# Fitting a nanobody to the helices and strands of a NIPSNAP protein

How does a binder cover a surface where positively charged arginines lie among aromatic and aliphatic side chains? Burying nonpolar groups is generally favorable, while burying a charge carries a cost. This site, on a NIPSNAP family protein from an Oscillospiraceae bacterium, presents both at once.

The target sequence: MMYEVRIYRAKEGKFDKICNRFSDGTLRIFEKLNIEVTDFWIDKNKGVLVYVCKFDDIADQAKKWGLFSGDPEWKDLKMKSEENGPLLESIESFNMERAPFFNSK

The starting nanobody: QVQLQESGGGLVQPGGSLTLSCAASGYLLAFPNMGWFRQAPGKENEGVAAIELVEGLETYADSVKGRFTISRDNAKDTVYLRMNSLKPEDTAIYYCASLKQVSLRPSDAQYWGQGTQVTVSS

Co-folded model of the target and the binder:
Amino acid sequence: MMYEVRIYRAKEGKFDKICNRFSDGTLRIFEKLNIEVTDFWIDKNKGVLVYVCKFDDIADQAKKWGLFSGDPEWKDLKMKSEENGPLLESIESFNMERAPFFNSK
Amino acid sequence: QVQLQESGGGLVQPGGSLTLSCAASGYLLAFPNMGWFRQAPGKENEGVAAIELVEGLETYADSVKGRFTISRDNAKDTVYLRMNSLKPEDTAIYYCASLKQVSLRPSDAQYWGQGTQVTVSS
């Protein structure tokens, strides 16, 4: 069992667009592909999104991201949402595990 | 074990084009961040381009913007670098690498390929 945190920083003026892309499409595509999102947070003032995905292992992660990146619905959604330029300034991600000193029962 | 294999290098005239490939041994999809780096004789290794798997966010060194394009083919587990309008100063050994994060810094690379020579000479 492994987790991946993803940290998106929106380009100036693009924060609402990236949020709407998630709510209008990306999260449904995640559900279609069985990509489990356990947590989703935003900082509206800094234009930052943070979300956590859960995978069985690194092979499951690789397979699912491969399916997502090649998904025709995603490709169309990205192309349309970015027709006036990229929405994101940067992306960071880290593979993580549950901290042994904290139980989220 | 992760292995990265570059190909497509060669000799090309100034203004020419070349496409480099980087094949991963069944593991490209486990690497959310991939990049191309280069090292010219007597110079330090420098980042050329990087791409993020999930969103496809791309970044380029200023020296190659508008001339080079990074892309991924997930069905073939391959990352590409299409190089147009090549200049003599693009002459280098080109390496693909997996990255901890999208970055052009060699210190963020985790796994390196063996390299492929690109020579731009009249």

Every structure here is computed, and every verdict on binding comes from those models rather than from measurement. Numbering runs sequentially along each chain.

At the start, the binder's CDR2 loop makes most of the contacts. Its Glu52 and Glu55 form salt bridges with target Arg6 and Arg21, respectively, while its Leu53, Val54 and Leu57 rest against the helices and strands. Each candidate is made from, and compared with, the template, meaning the best design so far.

## CDR2 and the neighboring end of CDR1

Does N33R/E52Y compromise recognition of the target? Yes, predicted recognition suffers badly. Binder Asn33 only grazes target Ser93, but binder Glu52 pairs with target Arg6. The candidate cannot be placed reliably, so we can only infer that removing an acid and adding a base suits this arginine-bearing surface poorly.

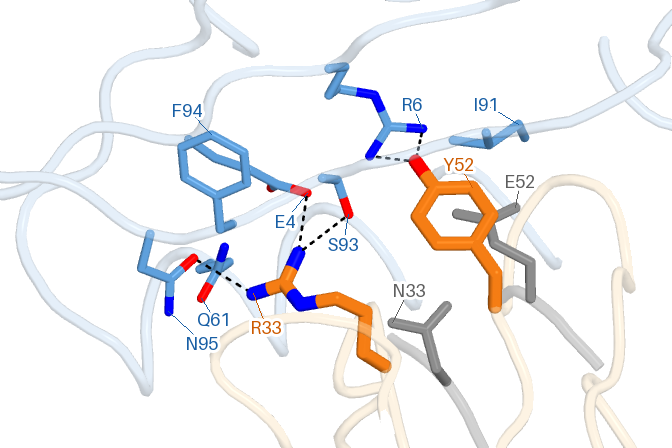
N33R/E52Y near target Arg6, Ile91 and Ser93, with old side chains gray, new ones orange and target residues blue. Here and below, any dashes link polar atoms that lie close in one sampled model; the text follows the consensus of the predictions, so the two can differ.

How does predicted affinity change with E52I/L57F? It falls steeply. Isoleucine cannot reproduce the salt bridge, and phenylalanine replaces a leucine lying against target Ser90 and Ile91. No dependable bound model emerges to separate the two effects.

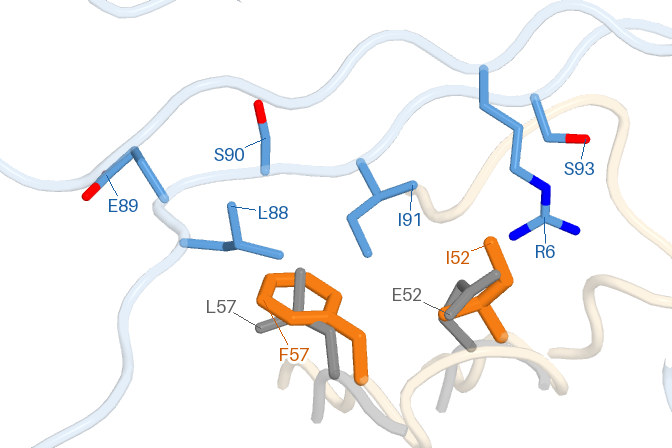
E52I/L57F near target Arg6, Ser90 and Ile91.

Is F31L/L53A worth making? Probably, yes: a gain in binding is predicted, and this becomes the template. Binder position 53 gives up its contact with target Trp65 and merely brushes Ser69, while binder position 31 has no stable partner either way. Elsewhere, binder Leu29 reaches target Lys63, and Gln101 in CDR3 hydrogen-bonds to the backbone of target Ser93. Smaller side chains may let the loops settle differently.

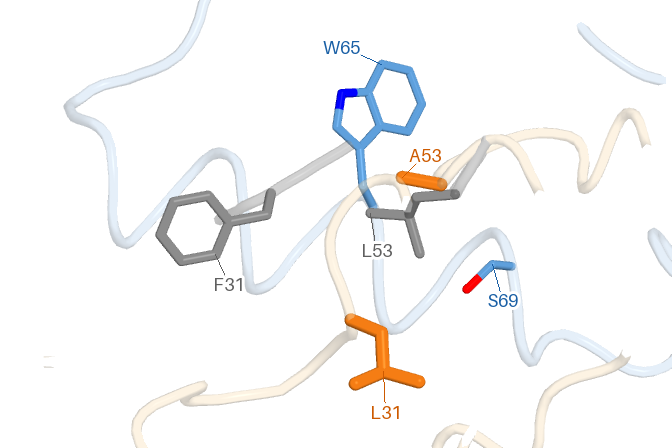
F31L/L53A with target Trp65 and Ser69.

Would E52R/V54D tighten or loosen the grip? Loosen it greatly, by prediction, leaving no trustworthy bound arrangement. Arginine would put a like charge by target Arg6, and aspartate would put a charge where binder Val54 meets target Trp65 and Phe68. Either could be costly.

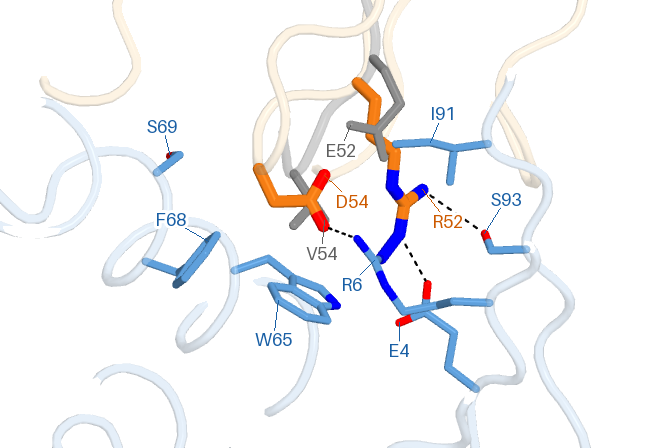
E52R/V54D near target Arg6, Trp65 and Phe68.

Does P32L give better affinity than the template has? Yes, predicted affinity is better, and the replacement is carried forward. Neither side chain engages the target steadily, but binder Leu28 now meets target Ala62, and binder Leu31 meets target Ile58 and Gln61, while binder Leu29 leaves target Lys63. Removing proline's backbone constraint plausibly lets CDR1 rearrange along the helix.

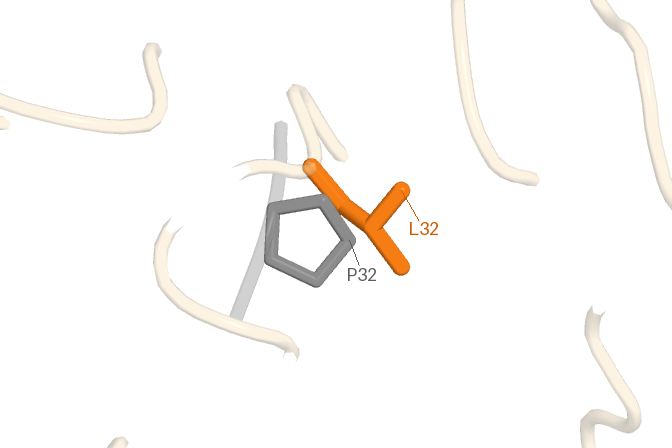
P32L, with no target residue close enough to draw.

Does A30S/K100R compromise recognition? No, predicted recognition is essentially unaffected, and the template stays. Where alanine only skimmed the helix, binder Ser30 hydrogen-bonds to the backbone of target Ala62, perhaps just repaying the cost of shedding water. Position 100 in CDR3 has no lasting contact as lysine or arginine.

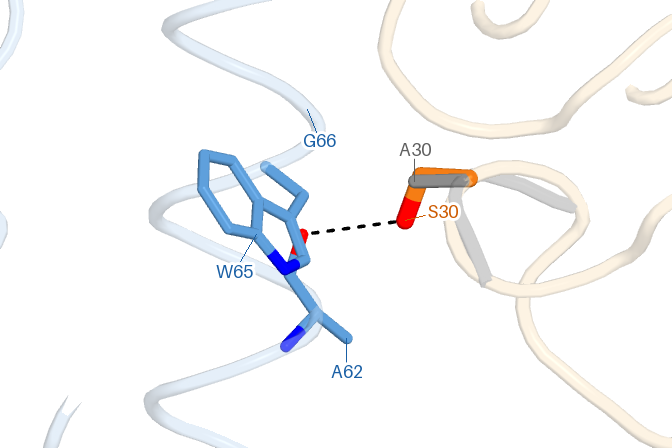
A30S beside target Ala62, Trp65 and Gly66.

## CDR2 against the target's strands

What happens to predicted affinity with E52L/L57V? It drops sharply. Binder Leu52 cannot pair with target Arg6, and binder Val57 loses leucine's seat on target Leu88, Ser90 and Ile91. The salt bridge to target Arg21 and the hydrogen bonds to target Ser69 and Ser93 also disappear, suggesting a disturbance across the interface.

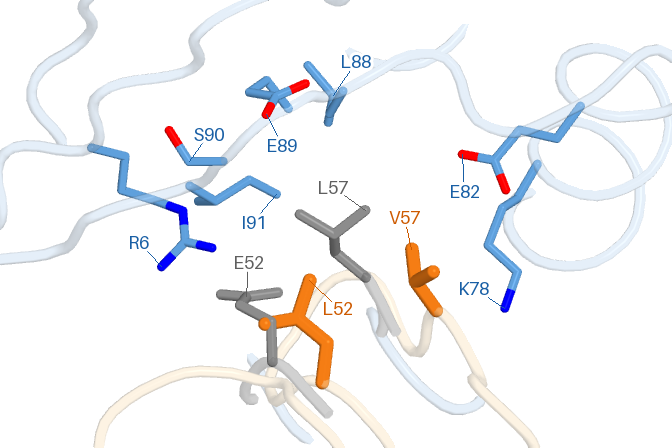
E52L/L57V near target Arg6, Leu88 and Ile91.

Is L31F/E55I worthwhile? Probably not; binding is predicted to fall a long way. Binder Ile55 still touches target Trp74 and Ile91, but lacks glutamate's hydrogen bond to target Tyr8 and salt bridge to Arg21. Binder Phe31 also loses leucine's contact with target Ile58. The missing polar pairings are the likelier cause, though neither replacement is isolated.

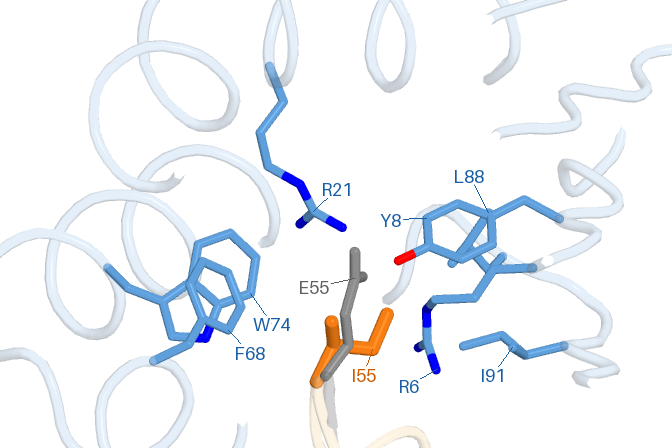
E55I among target Tyr8, Arg21, Trp74 and Ile91.

Would L57Y/Q101W tighten or loosen the grip? The models say loosen it. Binder Tyr57 gains a hydrogen bond to the backbone of target Glu89 but leaves Leu88. Binder Trp101 keeps neither glutamine's contact with target Glu92 nor its bond to Ser93. The new bond apparently cannot cover these losses.

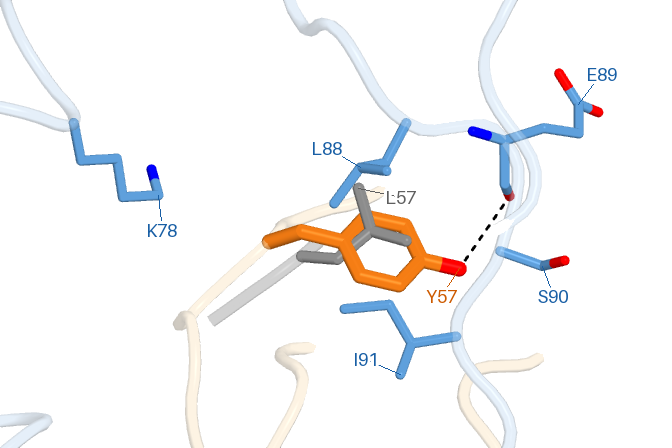
L57Y beside target Leu88, Glu89, Ser90 and Ile91.

Does G56S/L57M improve on the template's affinity? No, predicted affinity is about equal, so the template stands. Binder Met57, flexible and nonpolar, covers target Leu88, Ser90 and Ile91 as leucine does. Binder Ser56, like glycine, hardly reaches target Lys78.

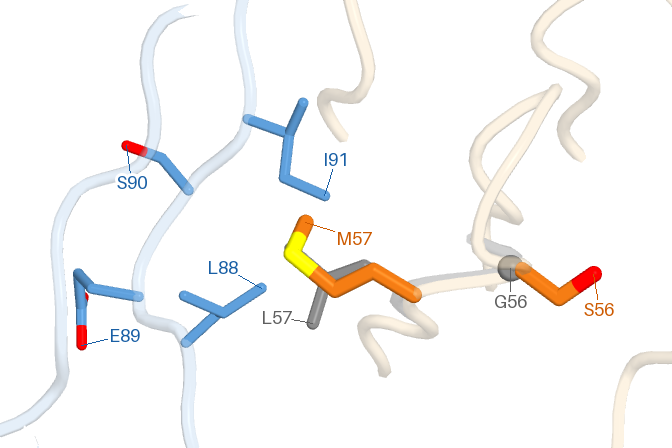
G56S/L57M with target Leu88, Ser90 and Ile91.

Does G56K/L57V compromise recognition? Yes, severely, in the prediction. The binder's shorter Val57 loses target Ser90, and its Lys56 brings a positive charge near target Lys78. Binder Asn74 and Gln101 lose their hydrogen bonds, and new backbone bonds to target Ser69 and Lys78 seem not to compensate. Both valine candidates fare poorly, though each carries a second replacement.

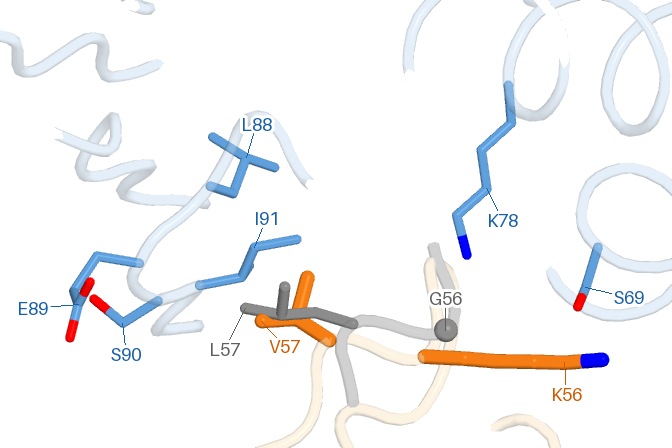
G56K/L57V near target Ser69, Lys78 and Ser90.

## The CDR1 helix contact and the adjoining CDR2 patch

How does predicted affinity respond to Y27S/L31K? It falls. Binder Ser27 loses tyrosine's contact with target Ile58. Binder Lys31 only grazes target Ala62, where leucine covered Ile58, Gln61 and Ala62, and binder Leu28 lets go too. This helix face appears to prefer nonpolar cover.

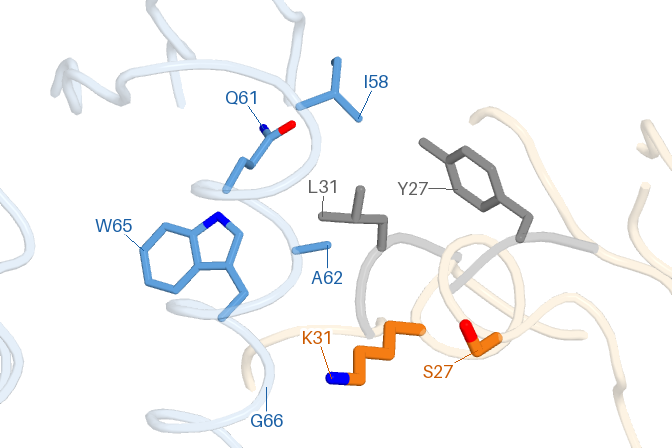
Y27S/L31K beside target Ile58, Gln61 and Ala62.

Is there anything to gain from E52D/Q110R? Probably not; a large loss of binding is predicted. Binder Asp52 keeps the salt bridge to target Arg6 but loses glutamate's contact with Ile91, and the bond from binder Gln101 to target Ser93 goes. Binder position 110 has no steady contact either way, which suggests that reach matters at 52 as well as charge.

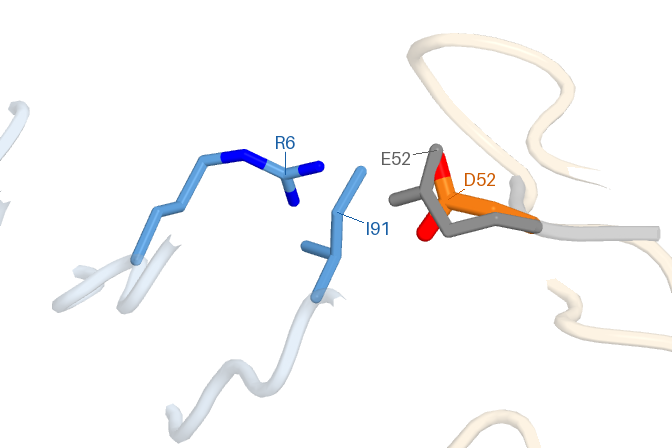
E52D with target Arg6 and Ile91.

Would L29F/G56A tighten or loosen the grip? It is predicted to tighten it, making this the template. Local contacts do not explain why: binder position 29 stays disengaged, and 56 still just skims target Lys78. Elsewhere, binder Leu28 gains target Ile58, and binder Leu31 gains target Trp65. Target Ser69 trades its hydrogen bond with binder Asn74 for a backbone bond with binder Val54.

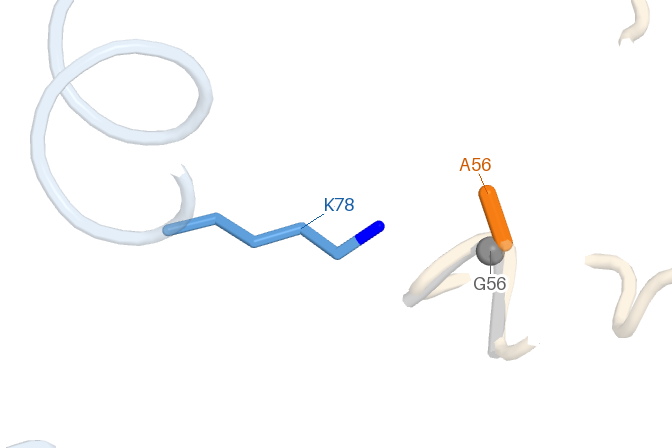
G56A beside target Lys78.

Does E52L/L57F give better affinity than this template? No, predicted affinity is far poorer. Binder Leu52 keeps target Ile91 but loses Arg6, and binder Glu55 switches to that arginine, abandoning target Arg21. Binder Phe57 exchanges target Ile91 for Glu89, while binder Gln101 loses its strand contacts. One glutamate seemingly cannot serve both arginines.

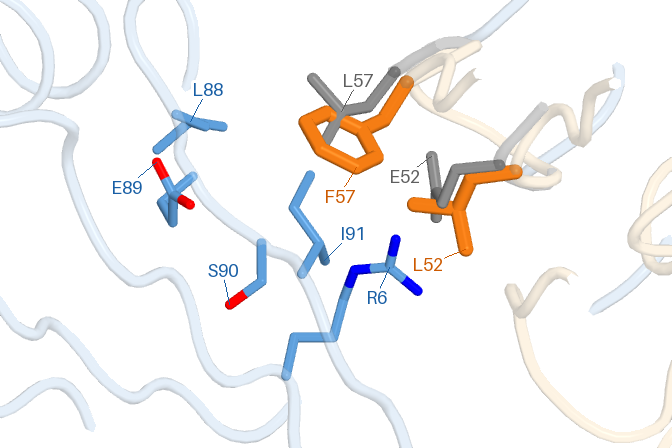
E52L/L57F near target Arg6, Glu89 and Ile91.

Does Y27R/L31Y compromise recognition? Yes, modelled recognition weakens. Binder Tyr31 hydrogen-bonds to target Gln61 but loses Ile58, and the backbone bond between binder Val54 and target Ser69 disappears. Binder position 27 has no stable contact before or after, so the bulkier ring at 31 is the more natural suspect.

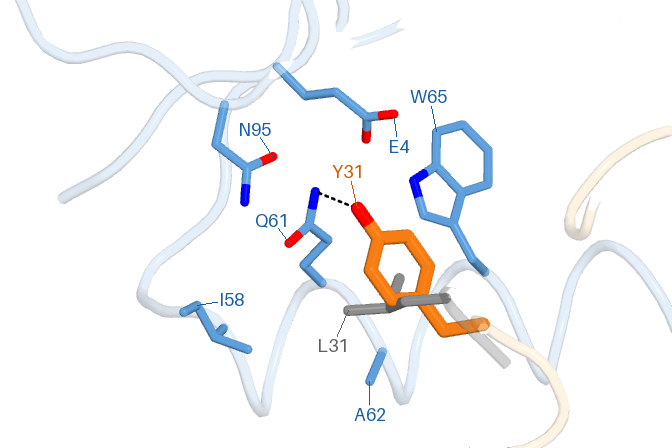
L31Y beside target Ile58, Gln61, Ala62 and Trp65.

Where does predicted affinity go with L31Y/E52D? Far down. Binder Tyr31 retains only target Ala62 and Trp65. Binder Asp52 again pairs with target Arg6 without touching Ile91, and the bonds to target Ser69 and Ser93 are lost. The fall exceeds that of the other Tyr31 candidate, consistent with aspartate being too short.

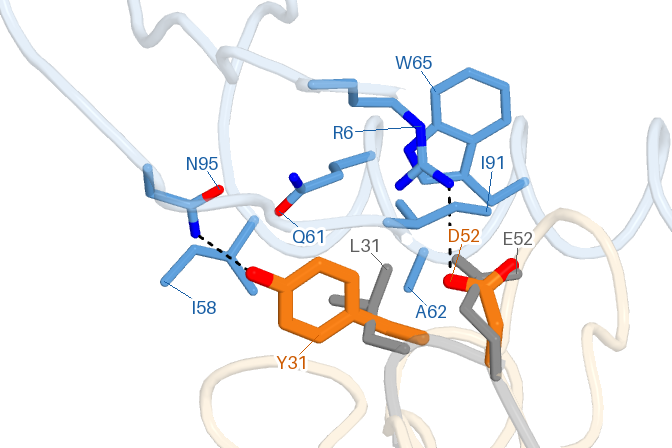
L31Y/E52D near target Arg6, Ala62, Trp65 and Ile91.

Is L31H/V54A worth adopting? Probably not; much weaker binding is expected. The binder's more polar His31 keeps only target Ala62. Its Ala54 still touches target Trp65 but loses Arg6, Phe68 and the backbone bond with Ser69. Both replacements thin the packing, so both may contribute.

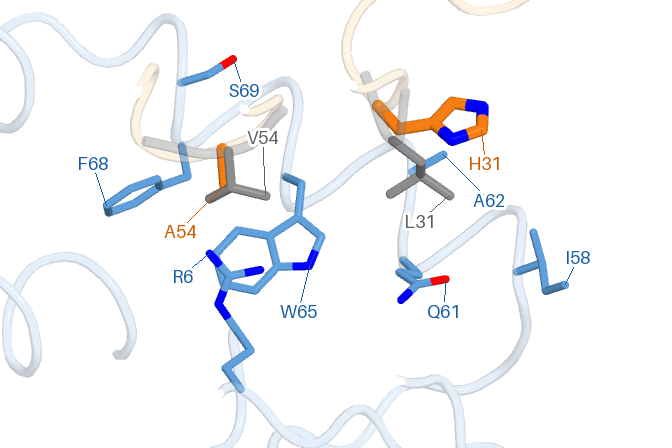
L31H/V54A near target Arg6, Ala62, Trp65 and Phe68.

Would L28P/A30P tighten or loosen the grip? Tighten it, the models suggest, and both replacements are kept. Binder Pro30 settles against target Gly66, which alanine only brushed, and binder Pro28 holds target Ala62. Binder positions 28 and 31 both release target Ile58, so that contact looks dispensable. The prolines may stiffen CDR1 in a suitable shape.

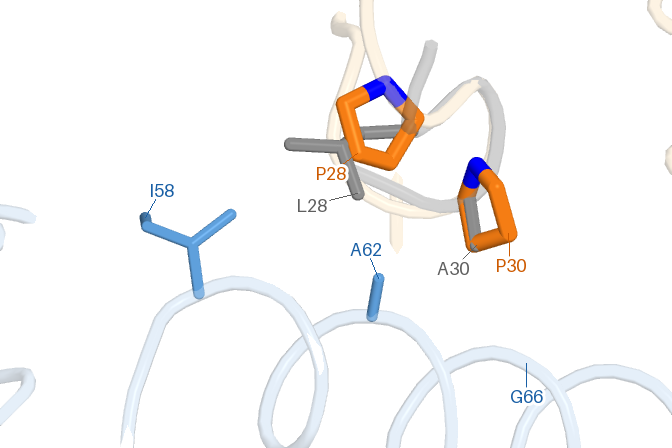
L28P/A30P beside target Ile58, Ala62 and Gly66.

## The whole interface

This candidate is the best overall, with predicted binding far better than the starting nanobody's. It carries L28P/L29F/A30P/F31L/P32L/L53A/G56A, and its interface is modelled with confidence.

Its sequence: QVQLQESGGGLVQPGGSLTLSCAASGYPFPLLNMGWFRQAPGKENEGVAAIEAVEALETYADSVKGRFTISRDNAKDTVYLRMNSLKPEDTAIYYCASLKQVSLRPSDAQYWGQGTQVTVSS

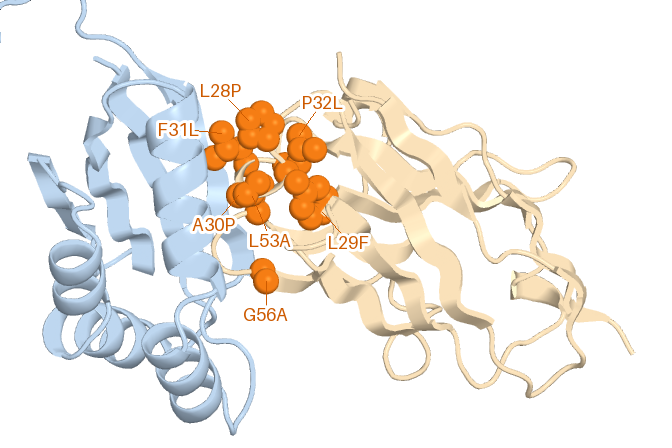
The final complex, with the target pale blue, the binder pale orange and side chains that differ from the start as orange spheres.

So what does this target want? In CDR2, the predictions favor two glutamates: Glu52 for target Arg6 and Ile91, and Glu55 for target Arg21 and Tyr8. Around them they favor binder Val54 against target Trp65 and Phe68, small residues at binder positions 53 and 56, and leucine or methionine at 57 along the strand. In CDR3, they favor Gln101 bonding to the backbone of target Ser93.

In CDR1, the predictions favor compact nonpolar cover for the helix from Pro28, Pro30 and Leu31, with leucine rather than proline at 32. Only P32L is tested alone, so the other preferences are inferred from pairs.

They weigh against removing either binder glutamate, shortening Glu52, shrinking or charging Val54, placing valine or an aromatic ring at 57, and making 31 polar or aromatic. Nor do they reward a new hydrogen bond that comes at the expense of existing packing.